# Reading a nanobody interface on a BolA-like protein

A glutamate on a helix of the target, a BolA-like protein from Eumetazoa, offers a binder several kinds of chemistry at once. Its carboxylate can pair with positive charges, its backbone can accept hydrogen bonds, and its carbon stem can support an aromatic ring.

Target sequence: MATEEKPIETAILKVLKEKLQPKHLEVINESYMHNVPKGAETHFKVYIVADEFESMTLIKRHRLVNGILKEALDWKFPHALSIDAKSTSQWDPNYATEKSPNCKGGFGK

Starting nanobody: QVQLQESGGGLVQAGGSLRLSCTTSGFTHNYFVGSWFRQAPGEEREFVGRIWWFLNSTRYADSVKGRFTISRDNAKNTFYLQMNSLKTEDTAVYYCAAFDLLEEEDYWGQGTQVTVSS

Computed backbone of the complex, before any changes:
Amino acid sequence: MATEEKPIETAILKVLKEKLQPKHLEVINESYMHNVPKGAETHFKVYIVADEFESMTLIKRHRLVNGILKEALDWKFPHALSIDAKSTSQWDPNYATEKSPNCKGGFGK
Amino acid sequence: QVQLQESGGGLVQAGGSLRLSCTTSGFTHNYFVGSWFRQAPGEEREFVGRIWWFLNSTRYADSVKGRFTISRDNAKNTFYLQMNSLKTEDTAVYYCAAFDLLEEEDYWGQGTQVTVSS
């Protein structure tokens, strides 16, 4: 009997915590913002703060997070992944990450 | 400058074993994927297996699963392909490769011949 609720979200949380030991990590299922079935796990936002990122450009941070997740999730990798990656020195604990832009190209200014 | 060099190829009888080495140099970080590929004459290059250096995670092609093992030695900057229970269809030129996750660049060795005789 498969009793695990939110298996993709749980896997993302587990892998990123283990491999990057972030100071802060949020994994947000944004699938409801798209034309997909209720409870789908197709679109995620990851907000992650880690010491590893201090020496990396933004594009390298995204490559690392994507690489870790693609390897760990394999064929279960979500349809879309938005990443907000900050180093610890860039982190404002009061900052709330923004929702991802609408995929249909709606108003996003 | 990243460089890769294979060694350990040769002639071996079917059922035997052989270990290939891929010595790496020039990496400034551990965020790379080491891989083995092979190519028999007249065929396309075939994935054999890979190791994620940072994750210490390995994956293998179905054709070699259970017979081949990839490992690494950080002190020697080397990763290995241990090939057991070799078959004549394993005959090929074996290439090591590395993909730098941060730079998104591939690096390739020159290849080493493995010949499995019946």

All structures and changes in binding described here come from a computational assessment of predicted complexes, with nothing measured. Numbering runs sequentially along each chain and follows no antibody scheme. Target residues are labelled as such, and all others belong to the nanobody.

The glutamate is target E71. At the start, R50 and R59 of the CDR2 region form salt bridges with it, W52 lies against it, and nearby L55 rests on target K19. In CDR1, Y31 hydrogen-bonds to target E52 and touches target M56 and L64. In CDR3, L102, E103 and E104 meet the basic target residues K60 and R63. Each mutant is compared with the parent, meaning the best design so far.

## L102Q and E104W

Combining L102Q with E104W is predicted to be damaging. In the parent, L102 rests against target K60 and its backbone hydrogen-bonds to target R63, which also forms a salt bridge with E104. The mutant has no reliable modelled placement. Making the leucine polar and removing the glutamate's charge could each contribute, and neither mutation is kept.

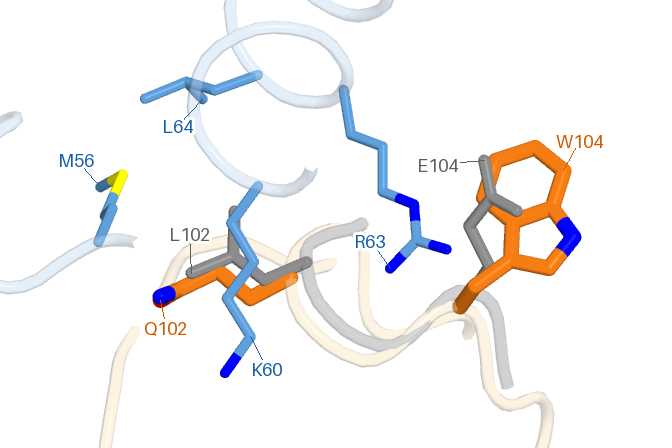
L102Q and E104W are overlaid on the parent's pose, with old side chains gray, new ones orange, and target M56, K60, R63 and L64 blue. Here and below, any dashes link polar atoms that lie close in one sampled model; the description keeps to bonds found in a majority of the models.

## L101D and L102R

With L101D and L102R in CDR3, predicted binding is much weaker. L101 only grazes target R63, whereas L102 sits against target K60. The new contacts cannot be assigned with confidence, but an arginine at 102 would plausibly be repelled by this basic patch. The starting design remains the parent.

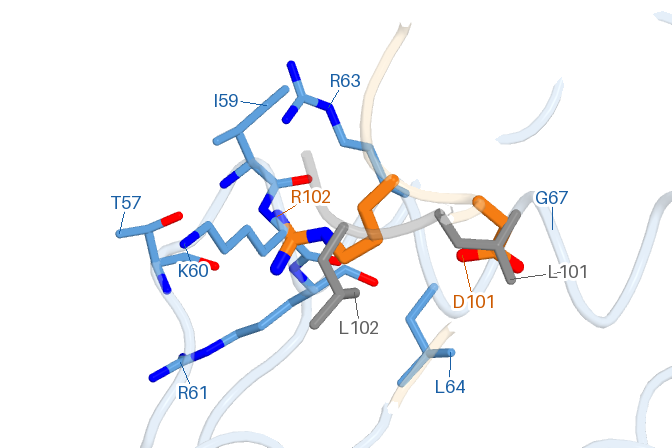
L101D and L102R are superimposed on the parent's pose near target K60, R61, R63 and L64.

## W52F and E104L

Computed binding goes down for W52F with E104L. W52 covers target G67, I68 and E71 and hydrogen-bonds to the last of these. Phenylalanine cannot donate that bond, and leucine cannot reproduce the salt bridge from E104 to target R63. With no dependable pose, these possible costs cannot be separated, and the pair is dropped.

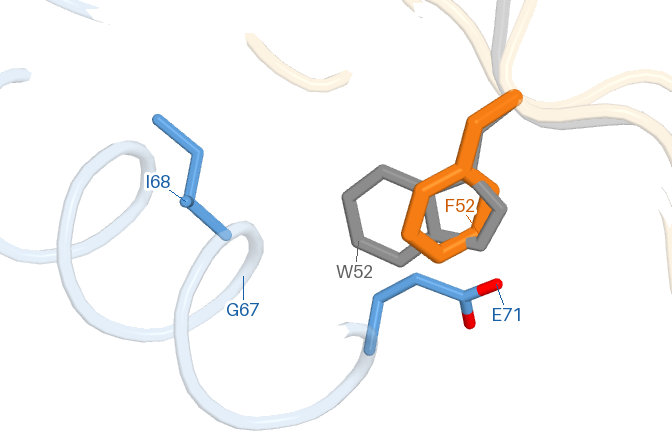
W52F is overlaid on the parent's pose beside target G67, I68 and E71.

## W52H and L101I

The modelled interface improves with W52H and L101I. The smaller histidine keeps a contact with target E71 but gives up the hydrogen bond and the reach to target G67 and I68. Meanwhile, I101 settles against target R63, which leucine hardly reaches. Closer CDR3 packing may outweigh the CDR2 losses, although neither mutation is tested alone. Both enter the new parent.

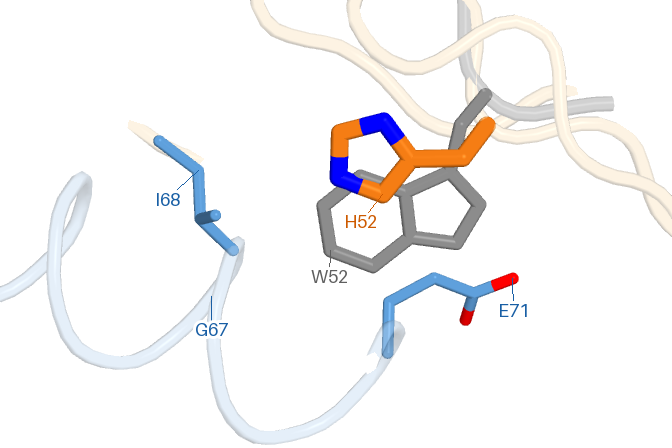
W52H is shown with target G67, I68 and E71.

## R59T and I101L

R59T with the reversion I101L is predicted to be deleterious. R59 forms salt bridges with target E71 and D74 and hydrogen-bonds to the backbone of target E71, a residue that the short, neutral threonine scarcely reaches. L101 contacts target G67 in place of target R63, and F54, L55 and S57 also lose contacts. Lost charge pairing is a likely contributor, and the parent stands.

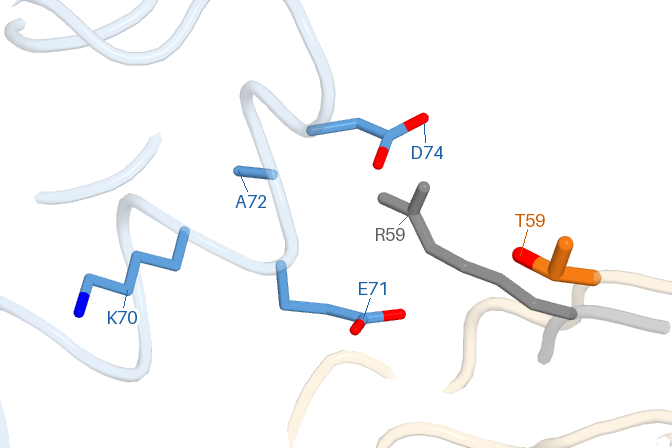
R59T appears beside target K70, E71, A72 and D74.

## F54A and L102W

Computed binding goes down sharply with F54A and L102W, and both are discarded. The parent's F54 lies against target K19, L20 and I68, while L102 fits against target M56 and K60. The mutant's position is uncertain. Alanine may remove useful nonpolar surface from CDR2, while tryptophan may crowd CDR3.

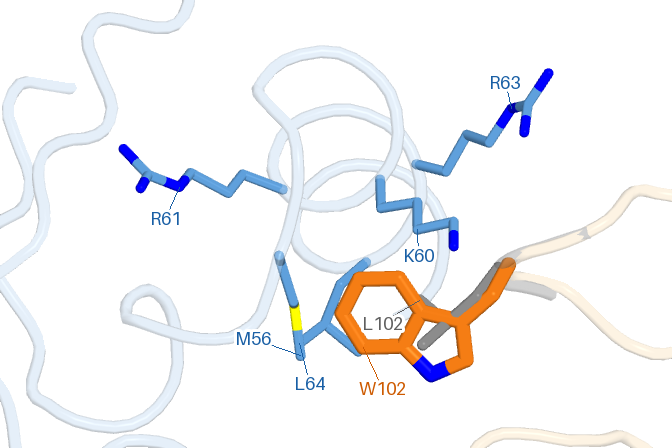
L102W is laid over the parent's pose near target M56, K60, R63 and L64.

## H52F and W53I

The pair H52F and W53I is predicted to be advantageous. F52 extends beyond target E71 to target G67 and I68, and S57 gains packing against target E71. Position 53 makes no stable target contact before or after. A nonpolar ring plausibly suits the helix surface left open by glycine, though an indirect effect of I53 is possible. Both mutations are carried forward, so the earlier result for W52F with E104L does not rule out phenylalanine.

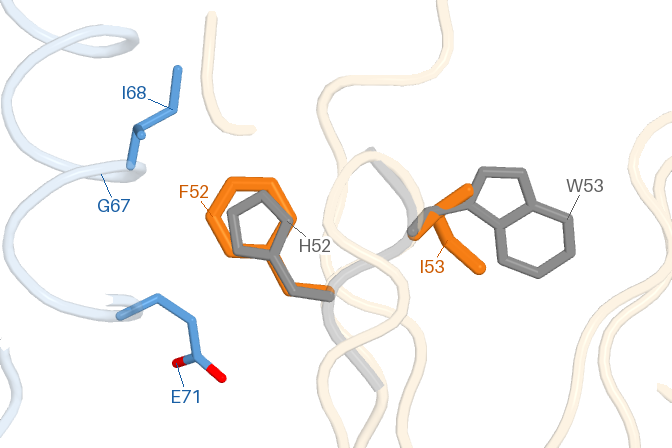
H52F and W53I are shown with target G67, I68 and E71.

## L55F and I101N

The modelled interface deteriorates markedly with L55F and I101N. In the parent, L55 nestles among target K19, I68 and E71, and I101 leans on target R63. No trustworthy pose emerges for the mutant. The ring may be too bulky at 55, or asparagine too polar for the arginine's carbon stem, and neither is retained.

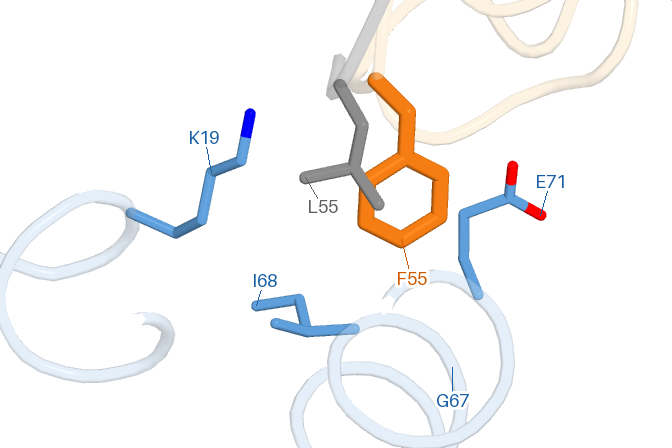
L55F is shown among target K19, G67, I68 and E71.

## S57T and E103D

Together, S57T and E103D are predicted to be neutral. Threonine keeps a hydroxyl and, like serine, touches and hydrogen-bonds to target E71. Aspartate keeps the negative charge and the salt bridge to target K60. Preserved chemistry appears sufficient here, but with no clear gain the parent is unchanged.

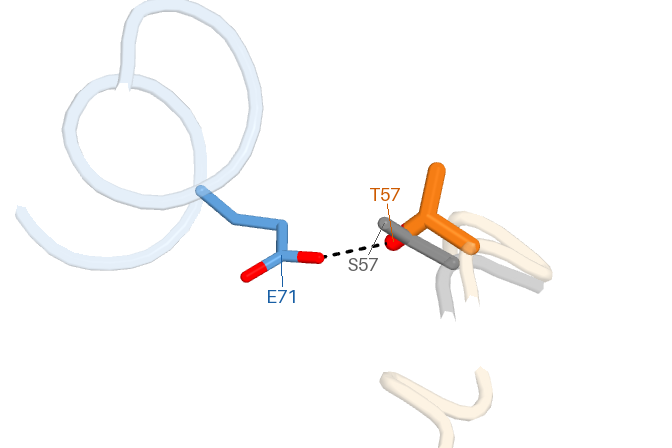
S57T is shown next to target E71.

## E103D and E104L

Predicted binding is far weaker when E103D accompanies E104L. D103 still pairs with target K60, but L104 touches target R63 without a salt bridge. In CDR2, F52 loses target G67 and S57 loses its hold on target E71. Since E103D is tolerated in the preceding mutant, suspicion falls on the missing charge at 104. The pair is set aside.

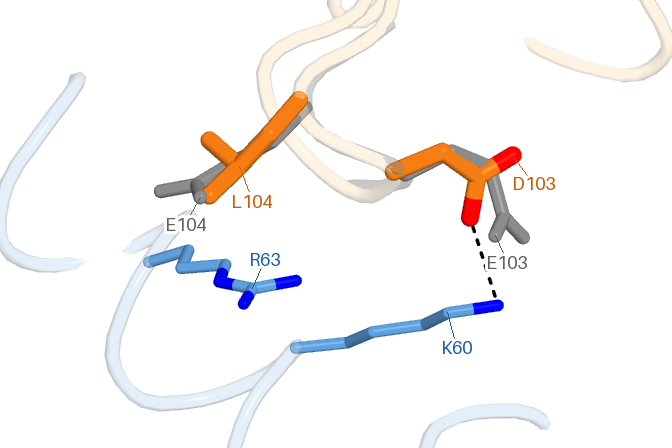
E103D and E104L appear with target K60 and R63.

## R50N and F52R

R50N with F52R is predicted to be strongly damaging. The salt bridge to target E71 moves from position 50 to 52, leaving N50 without a steady partner. R52 lacks the ring's contacts with target G67 and I68, and F54 shifts from target K19 and L20 toward target E71. Relocating the charge apparently fails to repay the disturbed packing, so the parent stays.

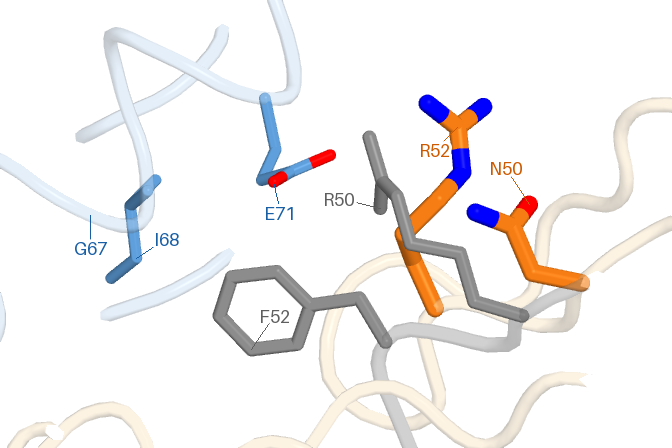
R50N and F52R are shown near target G67, I68 and E71.

## I101V and L102Y

For I101V with L102Y, computed binding goes down steeply. The parent uses I101 against target R63 and L102 against target M56 and K60, while the mutant cannot be placed reliably. Valine shortens the reach at 101, and tyrosine may be too large for the leucine's space. Neither is adopted.

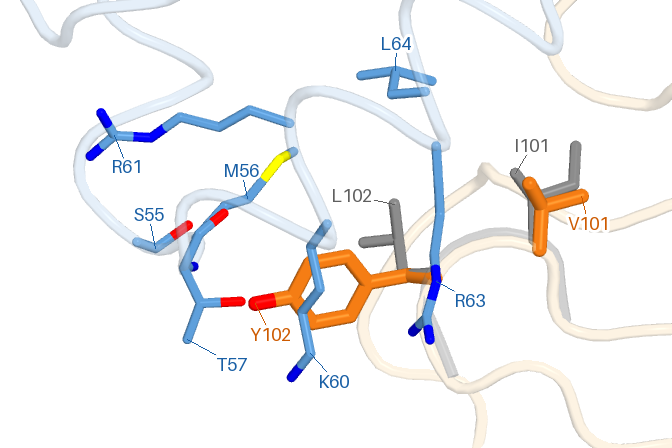
I101V and L102Y are overlaid on the parent's pose near target M56, K60, R63 and L64.

## I101L and E104L

I101L with E104L is predicted to be highly deleterious and is not kept. L101 only brushes target R63 and G67, and L104 retains packing against target R63 without the charge pairing. F54 also loses target L20, and L102 loses target M56. Each mutant so far that removes E104 fares worse, suggesting that its acid matters, although another mutation always accompanies the loss.

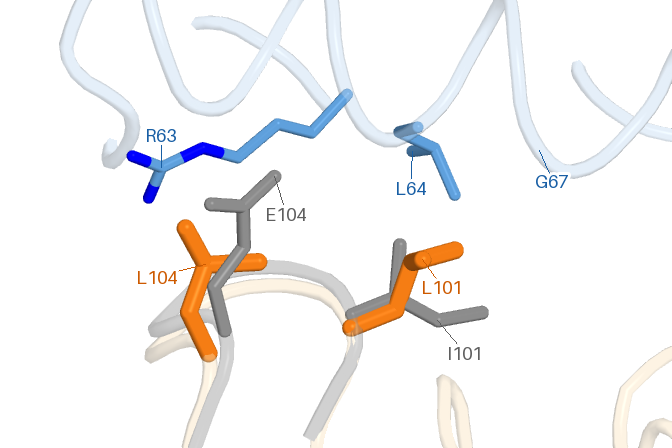
I101L and E104L are shown with target R63, L64 and G67.

## V33D and N56G

Predicted binding is stronger with V33D and N56G, and this mutant becomes the parent. Position 33 in CDR1 has no persistent target contact in either form. G56 makes a backbone hydrogen bond to target E71, where N56 has no steady contact. F54 gains a backbone hydrogen bond to target K19 and packing against target L64, while Y31 shifts its packing from target M56 to target E52.

In exchange, R50 loses its salt bridge to target E71 and F52 loses target G67. Glycine's conformational freedom may let CDR2 reseat against the helix, but a contribution from D33 cannot be excluded.

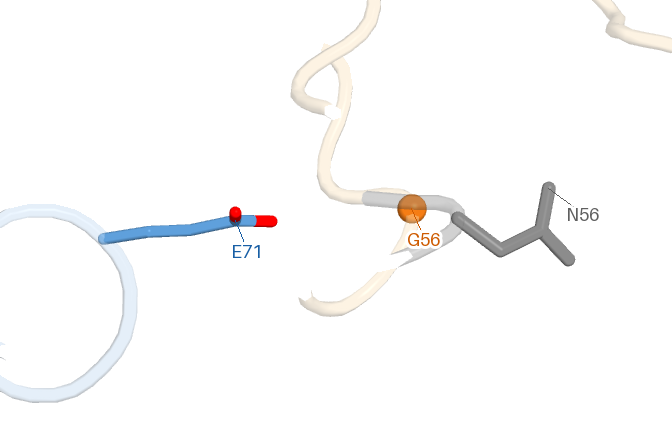
N56G is shown beside target E71.

## F52I and L102F

The modelled interface deteriorates greatly with F52I and L102F. I52 still touches target E71. F102 keeps the backbone hydrogen bond to target R63 and contact with target K60, but trades target L64 for target M56, and Y31 loses packing against target E52. These modest changes do not readily explain so large a decline. The parent is retained.

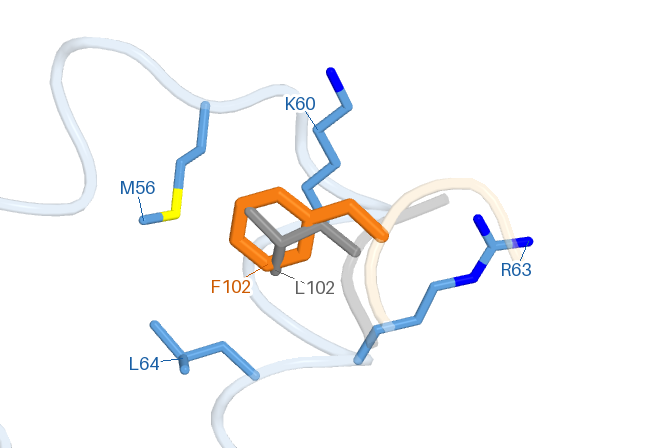
L102F appears among target M56, K60, R63 and L64.

## F54W and S57T

F54W with S57T gives weaker predicted binding. W54 preserves the backbone hydrogen bonds to target K19 and E71, but gains packing against target K19 while losing target G67. T57 reproduces the contacts of serine with target E71. A poorer fit of the larger ring is therefore the likelier cause, and both mutations are left behind.

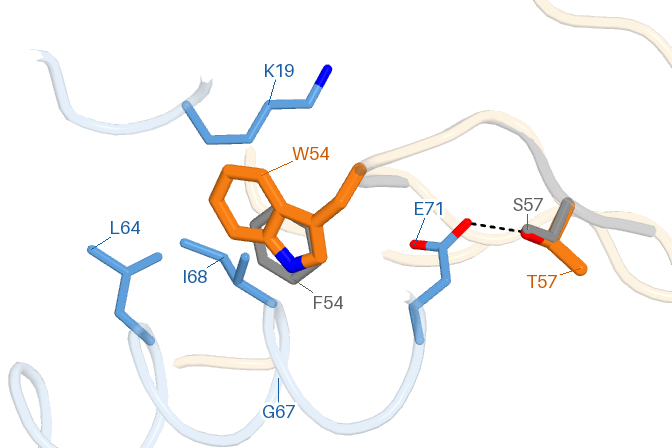
F54W and S57T are shown with target K19, L64, G67, I68 and E71.

## I53W and E103D

Computed binding goes down substantially with I53W and E103D. I53 hardly meets target E71, whereas W53 spreads across target K19, L64, G67 and I68. F54 then loses target L64 and G67, along with its backbone hydrogen bond to target K19. D103 keeps the salt bridge to target K60. The tryptophan seems to gain its contacts by displacing a useful neighbour, and the pair is rejected.

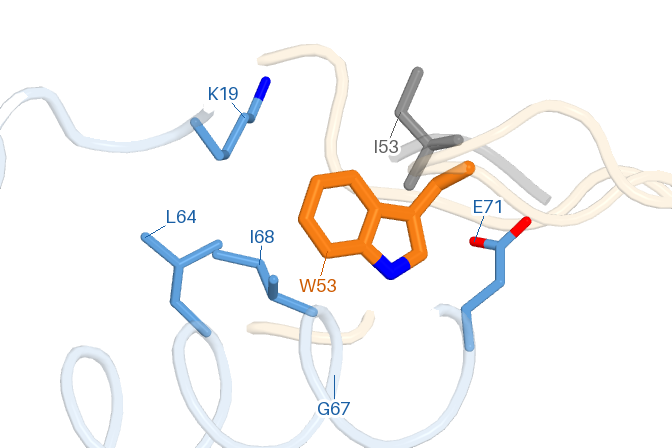
I53W is shown against target K19, L64, G67, I68 and E71.

## I53W and G56N

Restoring the starting residues through I53W and G56N is predicted to be severely damaging. W53 again occupies the helix surface, and F54 suffers the same losses while moving onto target V15, K19 and E71. N56 also lacks glycine's backbone hydrogen bond to target E71. The repeated shift supports the idea that the rings compete in this loop arrangement. The parent keeps I53 and G56.

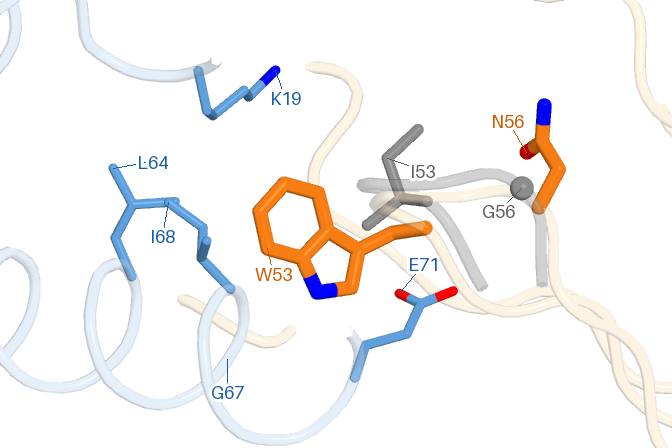
I53W and G56N appear with target K19, L64, G67, I68 and E71.

## I53L and F54L

With I53L and F54L, predicted binding is much weaker, and neither is carried forward. L53 remains as marginal to the interface as isoleucine. L54 keeps the backbone hydrogen bonds and touches target K19 and I68, but no longer covers target L64 and G67. S57 also loses packing against target E71. Backbone bonding alone thus seems insufficient without the fit of the phenyl ring.

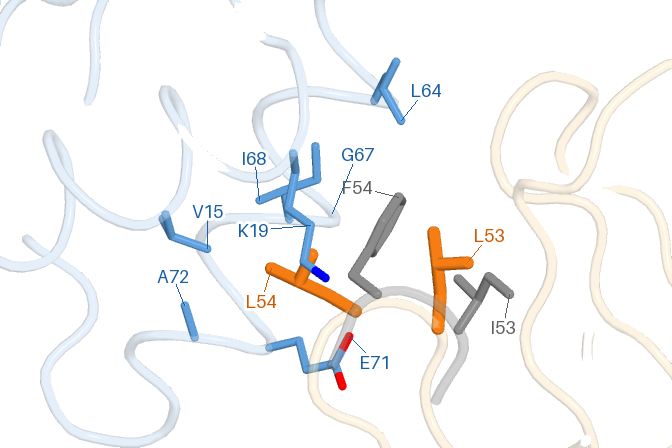
I53L and F54L are shown near target K19, L64, G67, I68 and E71.

## The resulting design

The best design overall carries V33D, W52F, W53I, N56G and L101I. Its predicted binding is far stronger than that of the starting nanobody, and its interface is modelled with moderate confidence.

Final nanobody: QVQLQESGGGLVQAGGSLRLSCTTSGFTHNYFDGSWFRQAPGEEREFVGRIFIFLGSTRYADSVKGRFTISRDNAKNTFYLQMNSLKTEDTAVYYCAAFDILEEEDYWGQGTQVTVSS

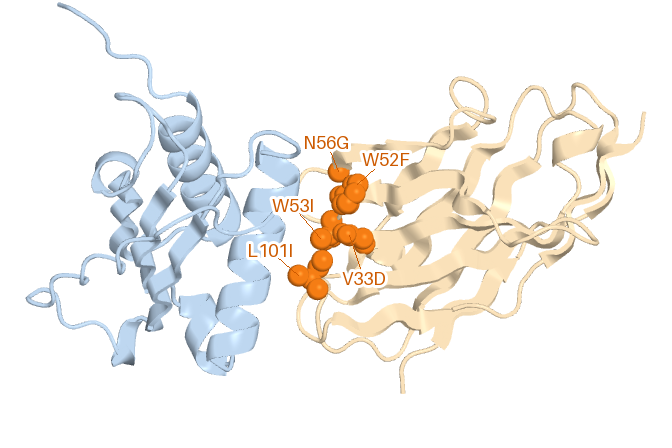
The final complex shows the target in pale blue and the nanobody in pale orange, with side chains that differ from the start as orange spheres.

## What this target wants from a binder

The predictions favor a CDR2 loop whose backbone, from F54 through S57, hydrogen-bonds to target E71. They favor glycine at 56, a small hydroxyl side chain at 57, and phenylalanine at 52 and leucine at 55 against the same glutamate. Phenylalanine at 54 covers target L64, G67 and I68, with isoleucine at 53 apparently leaving it room. On the flanks, R59 pairs with target D74 and Y31 hydrogen-bonds to target E52.

In CDR3, the favored pattern is isoleucine at 101 and leucine at 102, followed by acids at 103 and 104 facing target K60 and R63. Because the mutations come in pairs, individual preferences remain inferences. Within that limit, the predictions argue against removing the charge at 59 or 104, placing polar or aromatic side chains at 102, changing the size of F54, or crowding it with tryptophan at 53.